The target, a TIGR01244 family sulfur transferase: MNIKKLSDDVSVSPQINIEDCTEILKMGFKSIICNRPDGECETQPSFSSINEQAHELGILTYYLPVISGAITEENKQEFEFALSKLPKPILAYCRTGTRSGILYSMVSANSEGERL

The starting design, a 64-residue minibinder: DEREDIIREALDDFETFLRYFNRIFRRNRGSGRSRRRIRRKFLKIFAILLSMFFEELEEEEEEQ

The predicted pose of the binder on its target:
Amino acid sequence: MNIKKLSDDVSVSPQINIEDCTEILKMGFKSIICNRPDGECETQPSFSSINEQAHELGILTYYLPVISGAITEENKQEFEFALSKLPKPILAYCRTGTRSGILYSMVSANSEGERL
Amino acid sequence: DEREDIIREALDDFETFLRYFNRIFRRNRGSGRSRRRIRRKFLKIFAILLSMFFEELEEEEEEQ
């Protein structure tokens, strides 16, 4: 797994697999946010299958699909909401981790820069 | 093609990221301290995401 830490509370990664959930738990993650819509790739595990395994391990999940190149204000607001409610630390993933990282940067800039 | 999809997604997503950064940066025009802080955080995250992109692209090439 290729996980990159963006802050004490948030890390990002490319697509995870069902079998990765045990390692994710062992690393101390309390929550997983899925930013990848189901069906982007034939071999992609569904969100429900990831959620099923994560739930067995006590890891909370949140489905927040984001379309590449079309990140919306609604996506940003929902991501901010998820970060405020989910137990930390949080792992957010998409196909490559880029969409998840951009969302975090957008939310982080709001809290630390000028108010919107 | 998985490799082509990774490249296309990165181009679209990084363009979105740069547009957002520019918008926030311009909104803080009157505060040099805020602009420096915003730029520093953006560059840190951008470097991390770029590193992830190249690692994913390299991994895809190894599978081919």
């Amino acid at each position: 797994m290729n996980i990159k830490k963006l802050s004490d509370d948030v890390s990002v990664s490319p697509q995870i697999n069902i079998e990765d959930c045990t390692e994710i738990l062992k690393m101390g993650f309390k929550s997983i946010i899925c930013n990848r819509p189901d069906g982007e790739c034939e071999t992609q595990p569904s969100f429900s299958s990831i959620n099923e395994q994560a739930h067995e391990l006590g890891i909370l999940t949140y489905y927040l699909p984001v379309i590449s190149g079309a990140i919306t204000e609604e996506n940003k607001q929902e991501f901010e909401f998820a970060l405020s409610k989910l137990p930390k630390p949080i792992l957010a993933y998409c196909r490559t981790g880029t969409r998840s990282g951009i969302l975090y940067s957008m939310v982080s800039a709001n809290s630390e820069g000028e108010r919107l | 093609d998985e490799r082509e999809d990774i490249i296309r997604e990165a181009l679209d997503d990084f363009e979105t990221f740069l547009r957002y950064f520019n918008r926030i940066f311009r909104r803080n025009r009157g505060s040099g301290r805020s602009r420096r802080r915003i730029r520093r955080k953006f560059l840190k995250i951008f470097a991390i995401l770029l590193s992830m992109f190249f690692e994913e692209l390299e991994e895809e090439e190894e599978e081919q």

The binder met the site with two helices. Helix 1 ran from the target's basic R95 and R99, past the loop from S68 to I71, and along a helical face bearing T98, I102, S105 and M106. Helix 2 covered the target's G101 and Y104 and reached its N2, K4, V12 and P14. All structures and binding outcomes here were computed, not measured. Each step mutated the working design, meaning the best design so far.

Step 1 made E55I, and this binder was predicted to stick less well than the starting design. On helix 2, E55 had formed a hydrogen bond to target N2 and a salt bridge with target K4. Isoleucine merely rested against N2, apparently a poor substitute for those polar interactions.

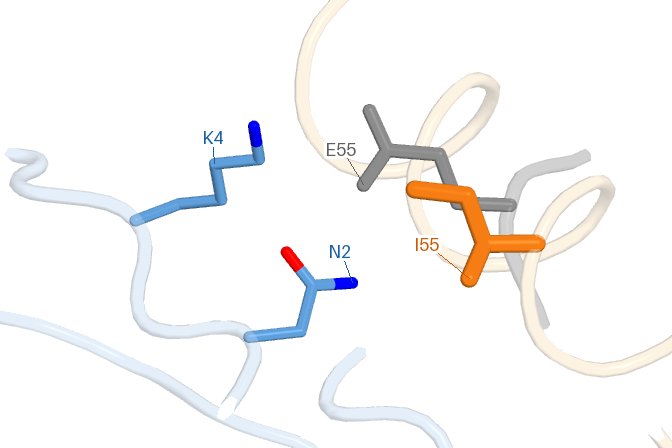
E55I beside target N2 and K4, with the old side chain gray, the new one orange and target residues blue. The close-ups each come from a single predicted structure, whose polar contacts are dashed; the discussion ignores those that don't recur across predictions.

Step 2 made D13E/I24T on helix 1, and modelled binding was weaker than in the working design. The longer glutamate kept a hydrogen bond to target S68 and gained a salt bridge with target R99, but lost the bond to the target's G69 backbone. Binder positions 24 and 27 both lost contact with target L116. Either mutation could have been responsible.

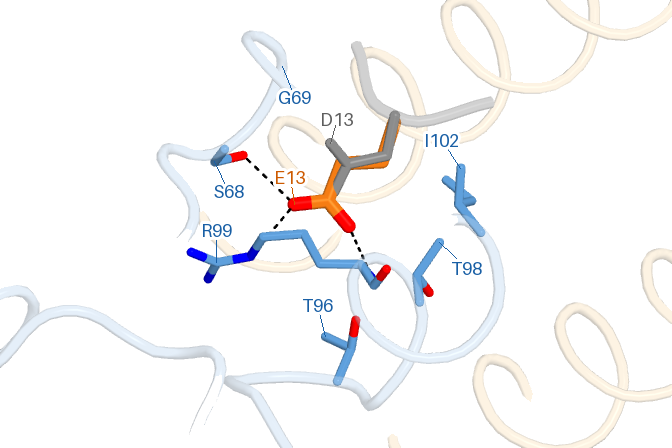
D13E with target S68, G69, T98 and R99.

Step 3 made Y20L, and the predicted outcome against the working design was a loss. On helix 1, tyrosine had lain against target M106 and hydrogen-bonded to its backbone. Leucine touched target S105 and M106 but had no hydroxyl to offer. Contacts with target I71 and E112 also loosened elsewhere, so the cost may have extended beyond that bond.

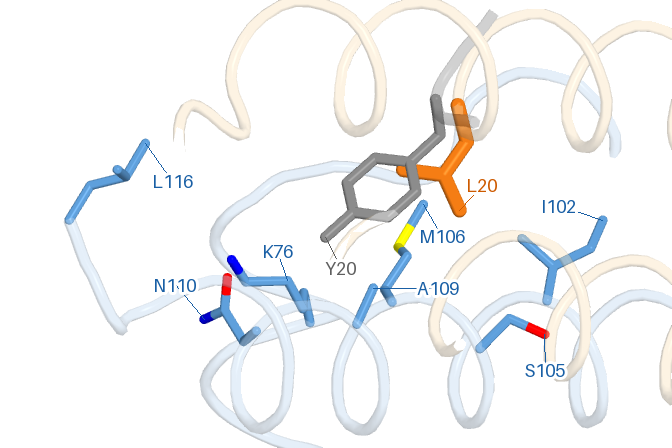
Y20L with target K76, S105 and M106.

Step 4 made Y20P/L49F, one mutation on each helix, and the binder was expected to hold far less well than the working design. Y20 had engaged target M106, and L49 target T98 and G101, but the variant could not be placed reliably. Proline tends to break helices and phenylalanine adds bulk, so both were plausible causes.

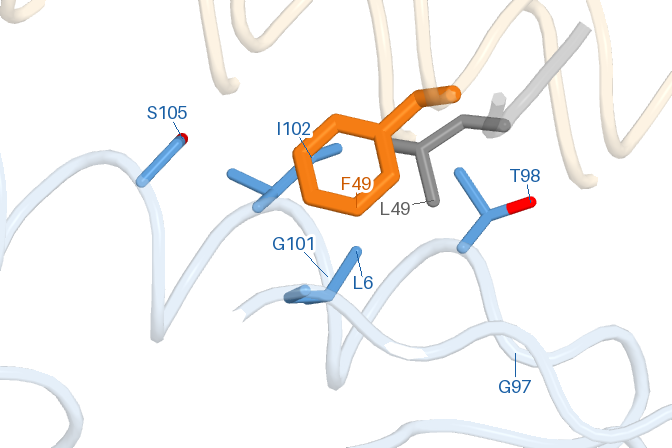
L49F with target T98, G101 and I102.

Step 5 made D13K/R27K on helix 1, and computed binding was far weaker than in the working design. No dependable model of the complex emerged. R27K kept its charge, whereas D13K reversed one beside the target's S68 loop and R99. Repulsion and lost hydrogen bonds were reasonable suspects, though the mutations were not separated.

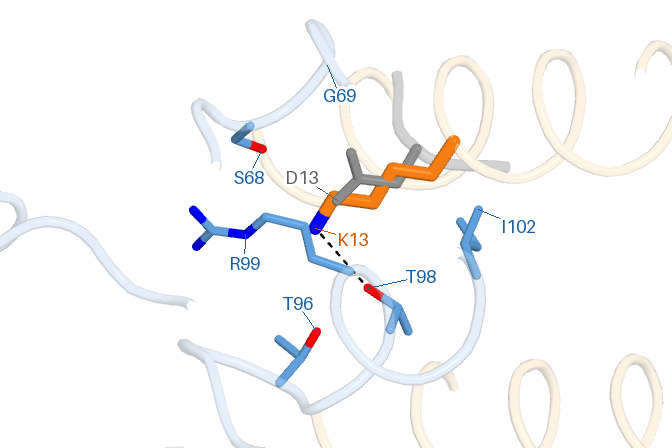
D13K with target S68, G69 and R99.

Step 6 made D13F alone, for a large predicted loss relative to the working design. The binder's position was again uncertain, leaving no new contacts to read. Aspartate had bonded to target S68 and the G69 backbone, which a phenyl ring cannot do, suggesting that this spot suited a small polar side chain.

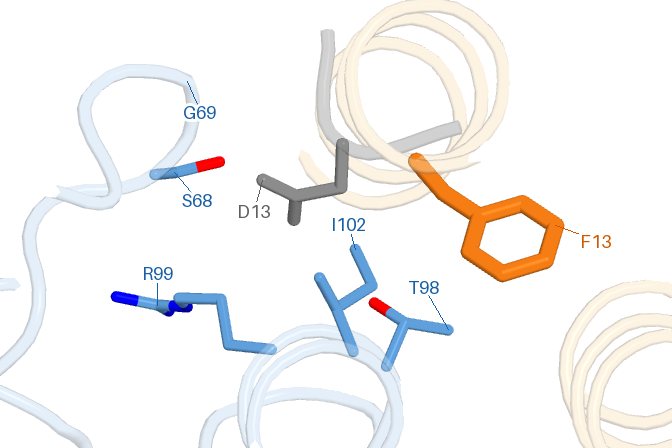
D13F with target S68, G69 and T98.

Step 7 made T16I/N28R on helix 1, and the binder was predicted to stick about as well as the working design. I16 kept target I71 and added G69, while R28 found no lasting partner where asparagine had only grazed target E114. Binder Y20 lost its hydrogen bond, so gains and losses may have cancelled. Neither mutation was kept.

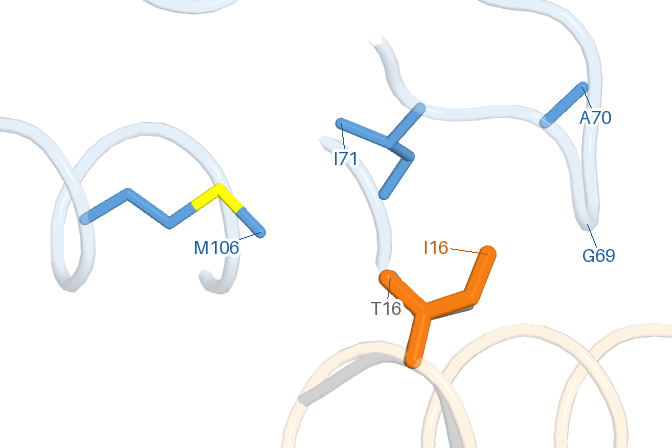
T16I with target G69, A70 and I71.

Step 8 made L49F alone, and modelled binding was far weaker than in the working design. The variant had no trustworthy placement. Leucine had sat against target T98 and G101, and because glycine lets a neighbouring helix approach closely, a rigid ring probably did not fit. This mutation could have sufficed for the result of step 4, although that did not clear the proline.

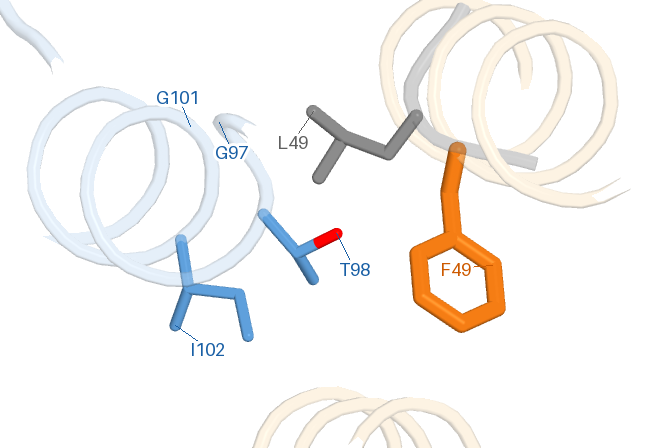
L49F with target G97, T98, G101 and I102.

Step 9 made F14V/F17Y on helix 1, and the computed result was a large loss against the working design. The shorter valine gave up F14's contact with target T98. Y17 stayed against target I102 and S105 and added a hydrogen bond to the serine. Either lost packing or an awkwardly placed hydroxyl could have outweighed that bond.

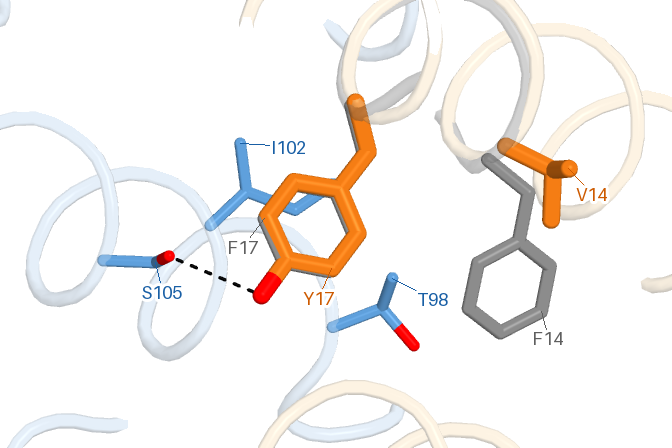
F14V and F17Y with target T98, I102 and S105.

Step 10 made D13E/R27M, and the binder was expected to attach less well than the working design. E13 again traded the target's G69 backbone for a salt bridge with target R99, and M27 lost arginine's contact with target L116. As in step 2, the loop and L116 contacts changed together, so their effects could not be separated.

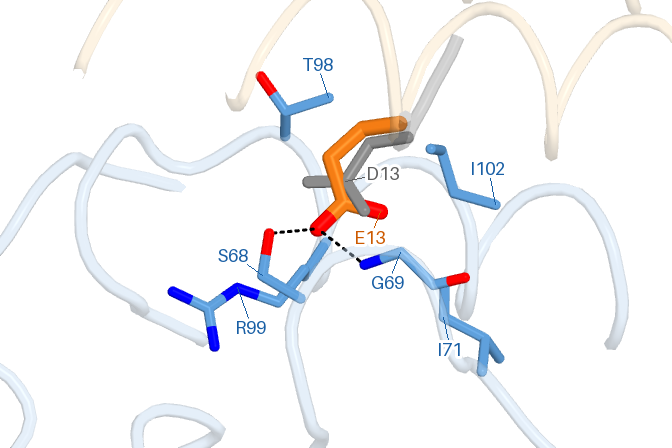
D13E with target S68, G69, I71 and R99.

Step 11 made F17M, and predicted binding was far stronger than in the working design. Methionine touched the same target residues as phenylalanine, I102 and S105, but the contacts earlier in helix 1 changed. Binder I6 met target R95, while binder E9 left R95 and the like-charged target E40 and hydrogen-bonded to target S68. The flexible side chain may have let the helix settle more comfortably. This variant became the working design.

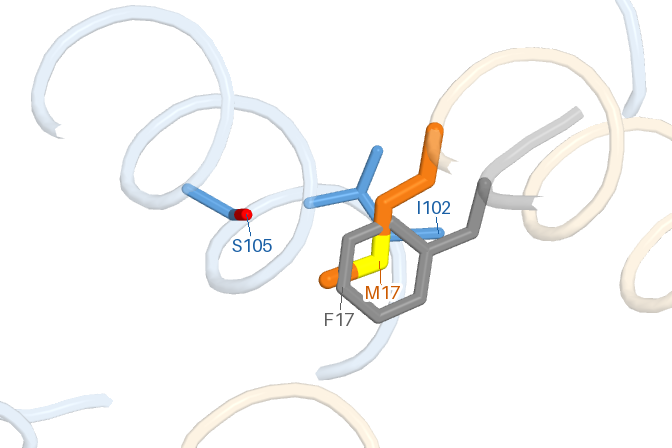
F17M with target I102 and S105.

Step 12 made D13E/R27A, a large predicted loss compared with the new working design. In that design, D13 bonded to the backbone of target G69 and A70, and R27 to target N110. Glutamate kept G69 and reached target S68 and R99, but left A70 and I71, while alanine lost N110. The salt bridge with R99 again appeared not to repay what was given up.

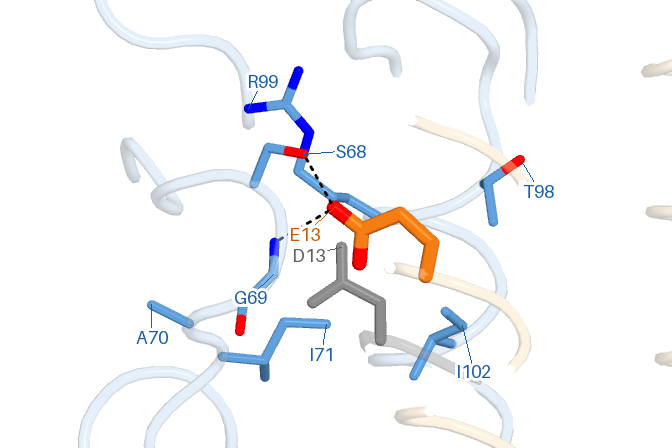
D13E with target G69, A70, I71 and R99.

Step 13 made E9H/F53K, and the binder was modelled as sticking far less well than the working design. H9 stayed against target S68 and G69 without glutamate's hydrogen bond, and on helix 2, K53 touched target T98 instead of T96. Both mutations made the binder less negative near the target's R95 and R99, which may have contributed.

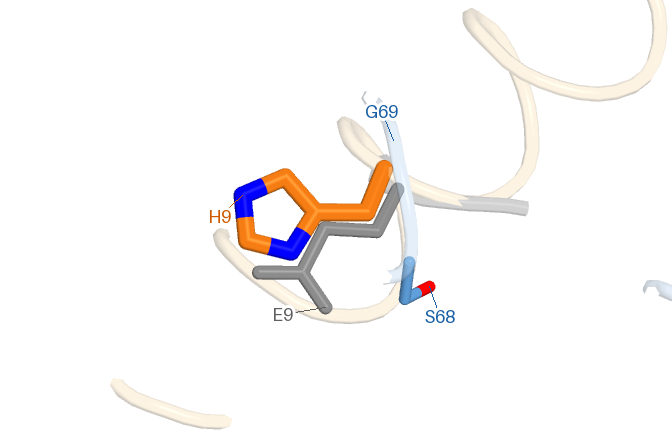
E9H with target S68 and G69.

Step 14 made D13H/F53N, and computed binding was weaker than in the working design. Histidine kept the backbone bond to target G69 but lost that to A70, leaning instead on target T98, R99 and I102. N53 exchanged packing against target T96 for a hydrogen bond to T98. A looser hold on the loop and the missing phenyl ring were both possible causes.

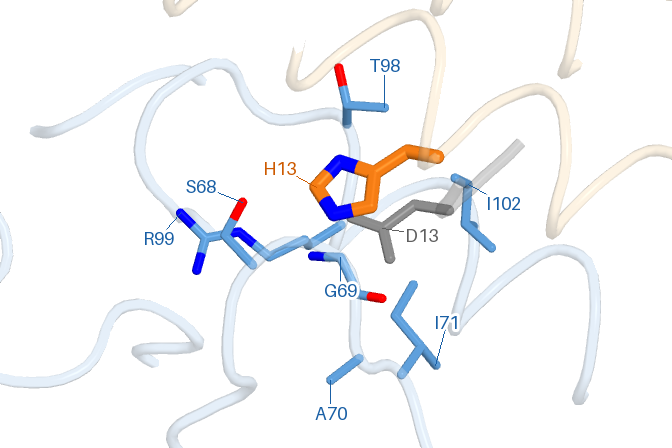
D13H with target G69, A70, T98 and R99.

Step 15 made I6M/I45D, and the predicted outcome was a gain over the working design. On helix 1, M6 kept isoleucine's contact with target R95. On helix 2, D45 gave up target Y104 but hydrogen-bonded to target S105, whose hydroxyl suits a carboxylate. Binder D13 also reached the backbone of target I71, and binder F21 met target S105 and A109. Neither mutation could be credited alone, and both were carried forward.

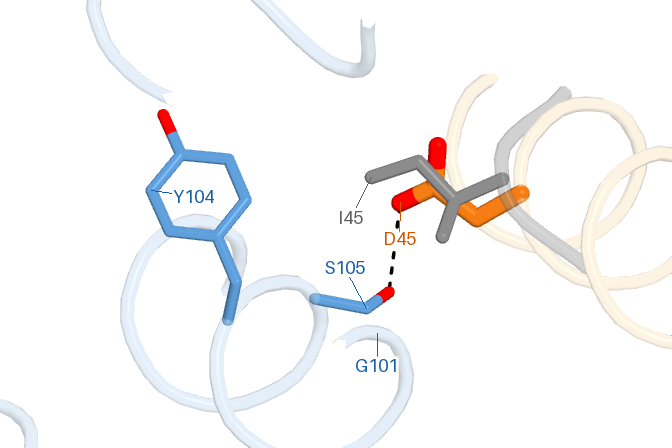
I45D with target G101, Y104 and S105.

Step 16 made S34L, and the binder was expected to hold about as well as the working design. On helix 2, serine had lacked a stable partner, whereas leucine reached target L116. That residue ends the target chain and may be too exposed to reward extra packing. The mutation was not kept.

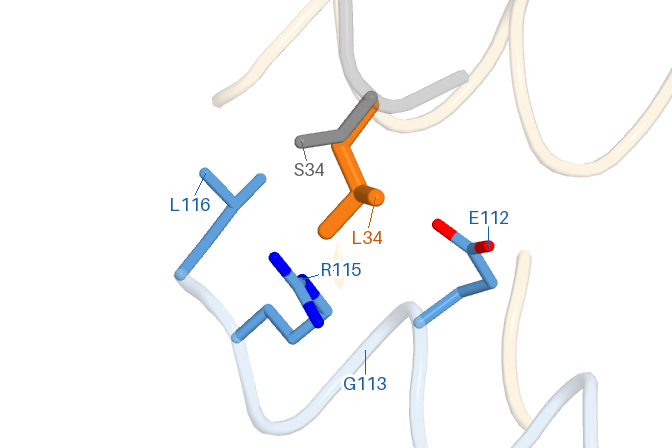
S34L with target E112, G113, R115 and L116.

Step 17 made I24L on helix 1, and modelled binding was about as strong as in the working design. Both isomers only brushed target A109 and N110, which probably made their shapes unimportant. Binder K41 gained a salt bridge with target E112 without evident benefit, and the working design stayed as it was.

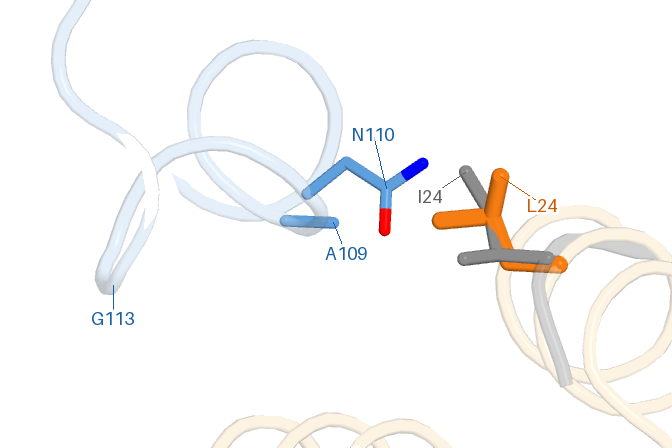
I24L with target A109, N110 and G113.

The best design overall carried I6M/F17M/I45D and was predicted to bind far better than the start, with a confidently modelled interface.

Its sequence: DEREDMIREALDDFETMLRYFNRIFRRNRGSGRSRRRIRRKFLKDFAILLSMFFEELEEEEEEQ

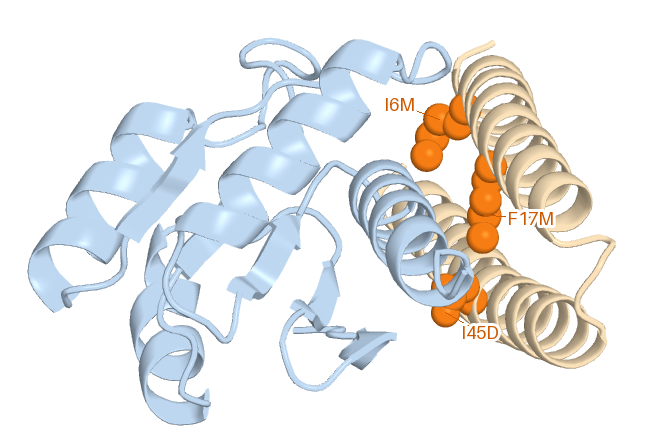
The final complex, with the target pale blue, the binder pale orange and the side chains changed by I6M/F17M/I45D as orange spheres.

For this target, the predictions favored a hydrophobic centre of carefully chosen size. Flexible methionine at binder position 17, against target I102, gave the clearest gain. Around it, binder L49 covered target G101, F14 lay against target T98 and I102, Y20 against target K76 and M106, and M52 against target K4, V12 and G97.

They also favored acidic side chains around that centre: a short aspartate at binder position 13 for the target backbone from G69 to I71, E9 for target S68, and E55 for target N2 and K4. Binder D45, bonded to target S105, was supported only together with M6, and E9 and F14 were likewise tested only in pairs.

The choices to avoid in the binder were phenylalanine at 13 or 49, leucine at 20 and isoleucine at 55. Every variant that replaced D13 was predicted to bind worse, even with glutamate, as were the pairs that put lysine near the target's R95 and R99. Extra contact at the rim, as from L34, brought no clear predicted gain.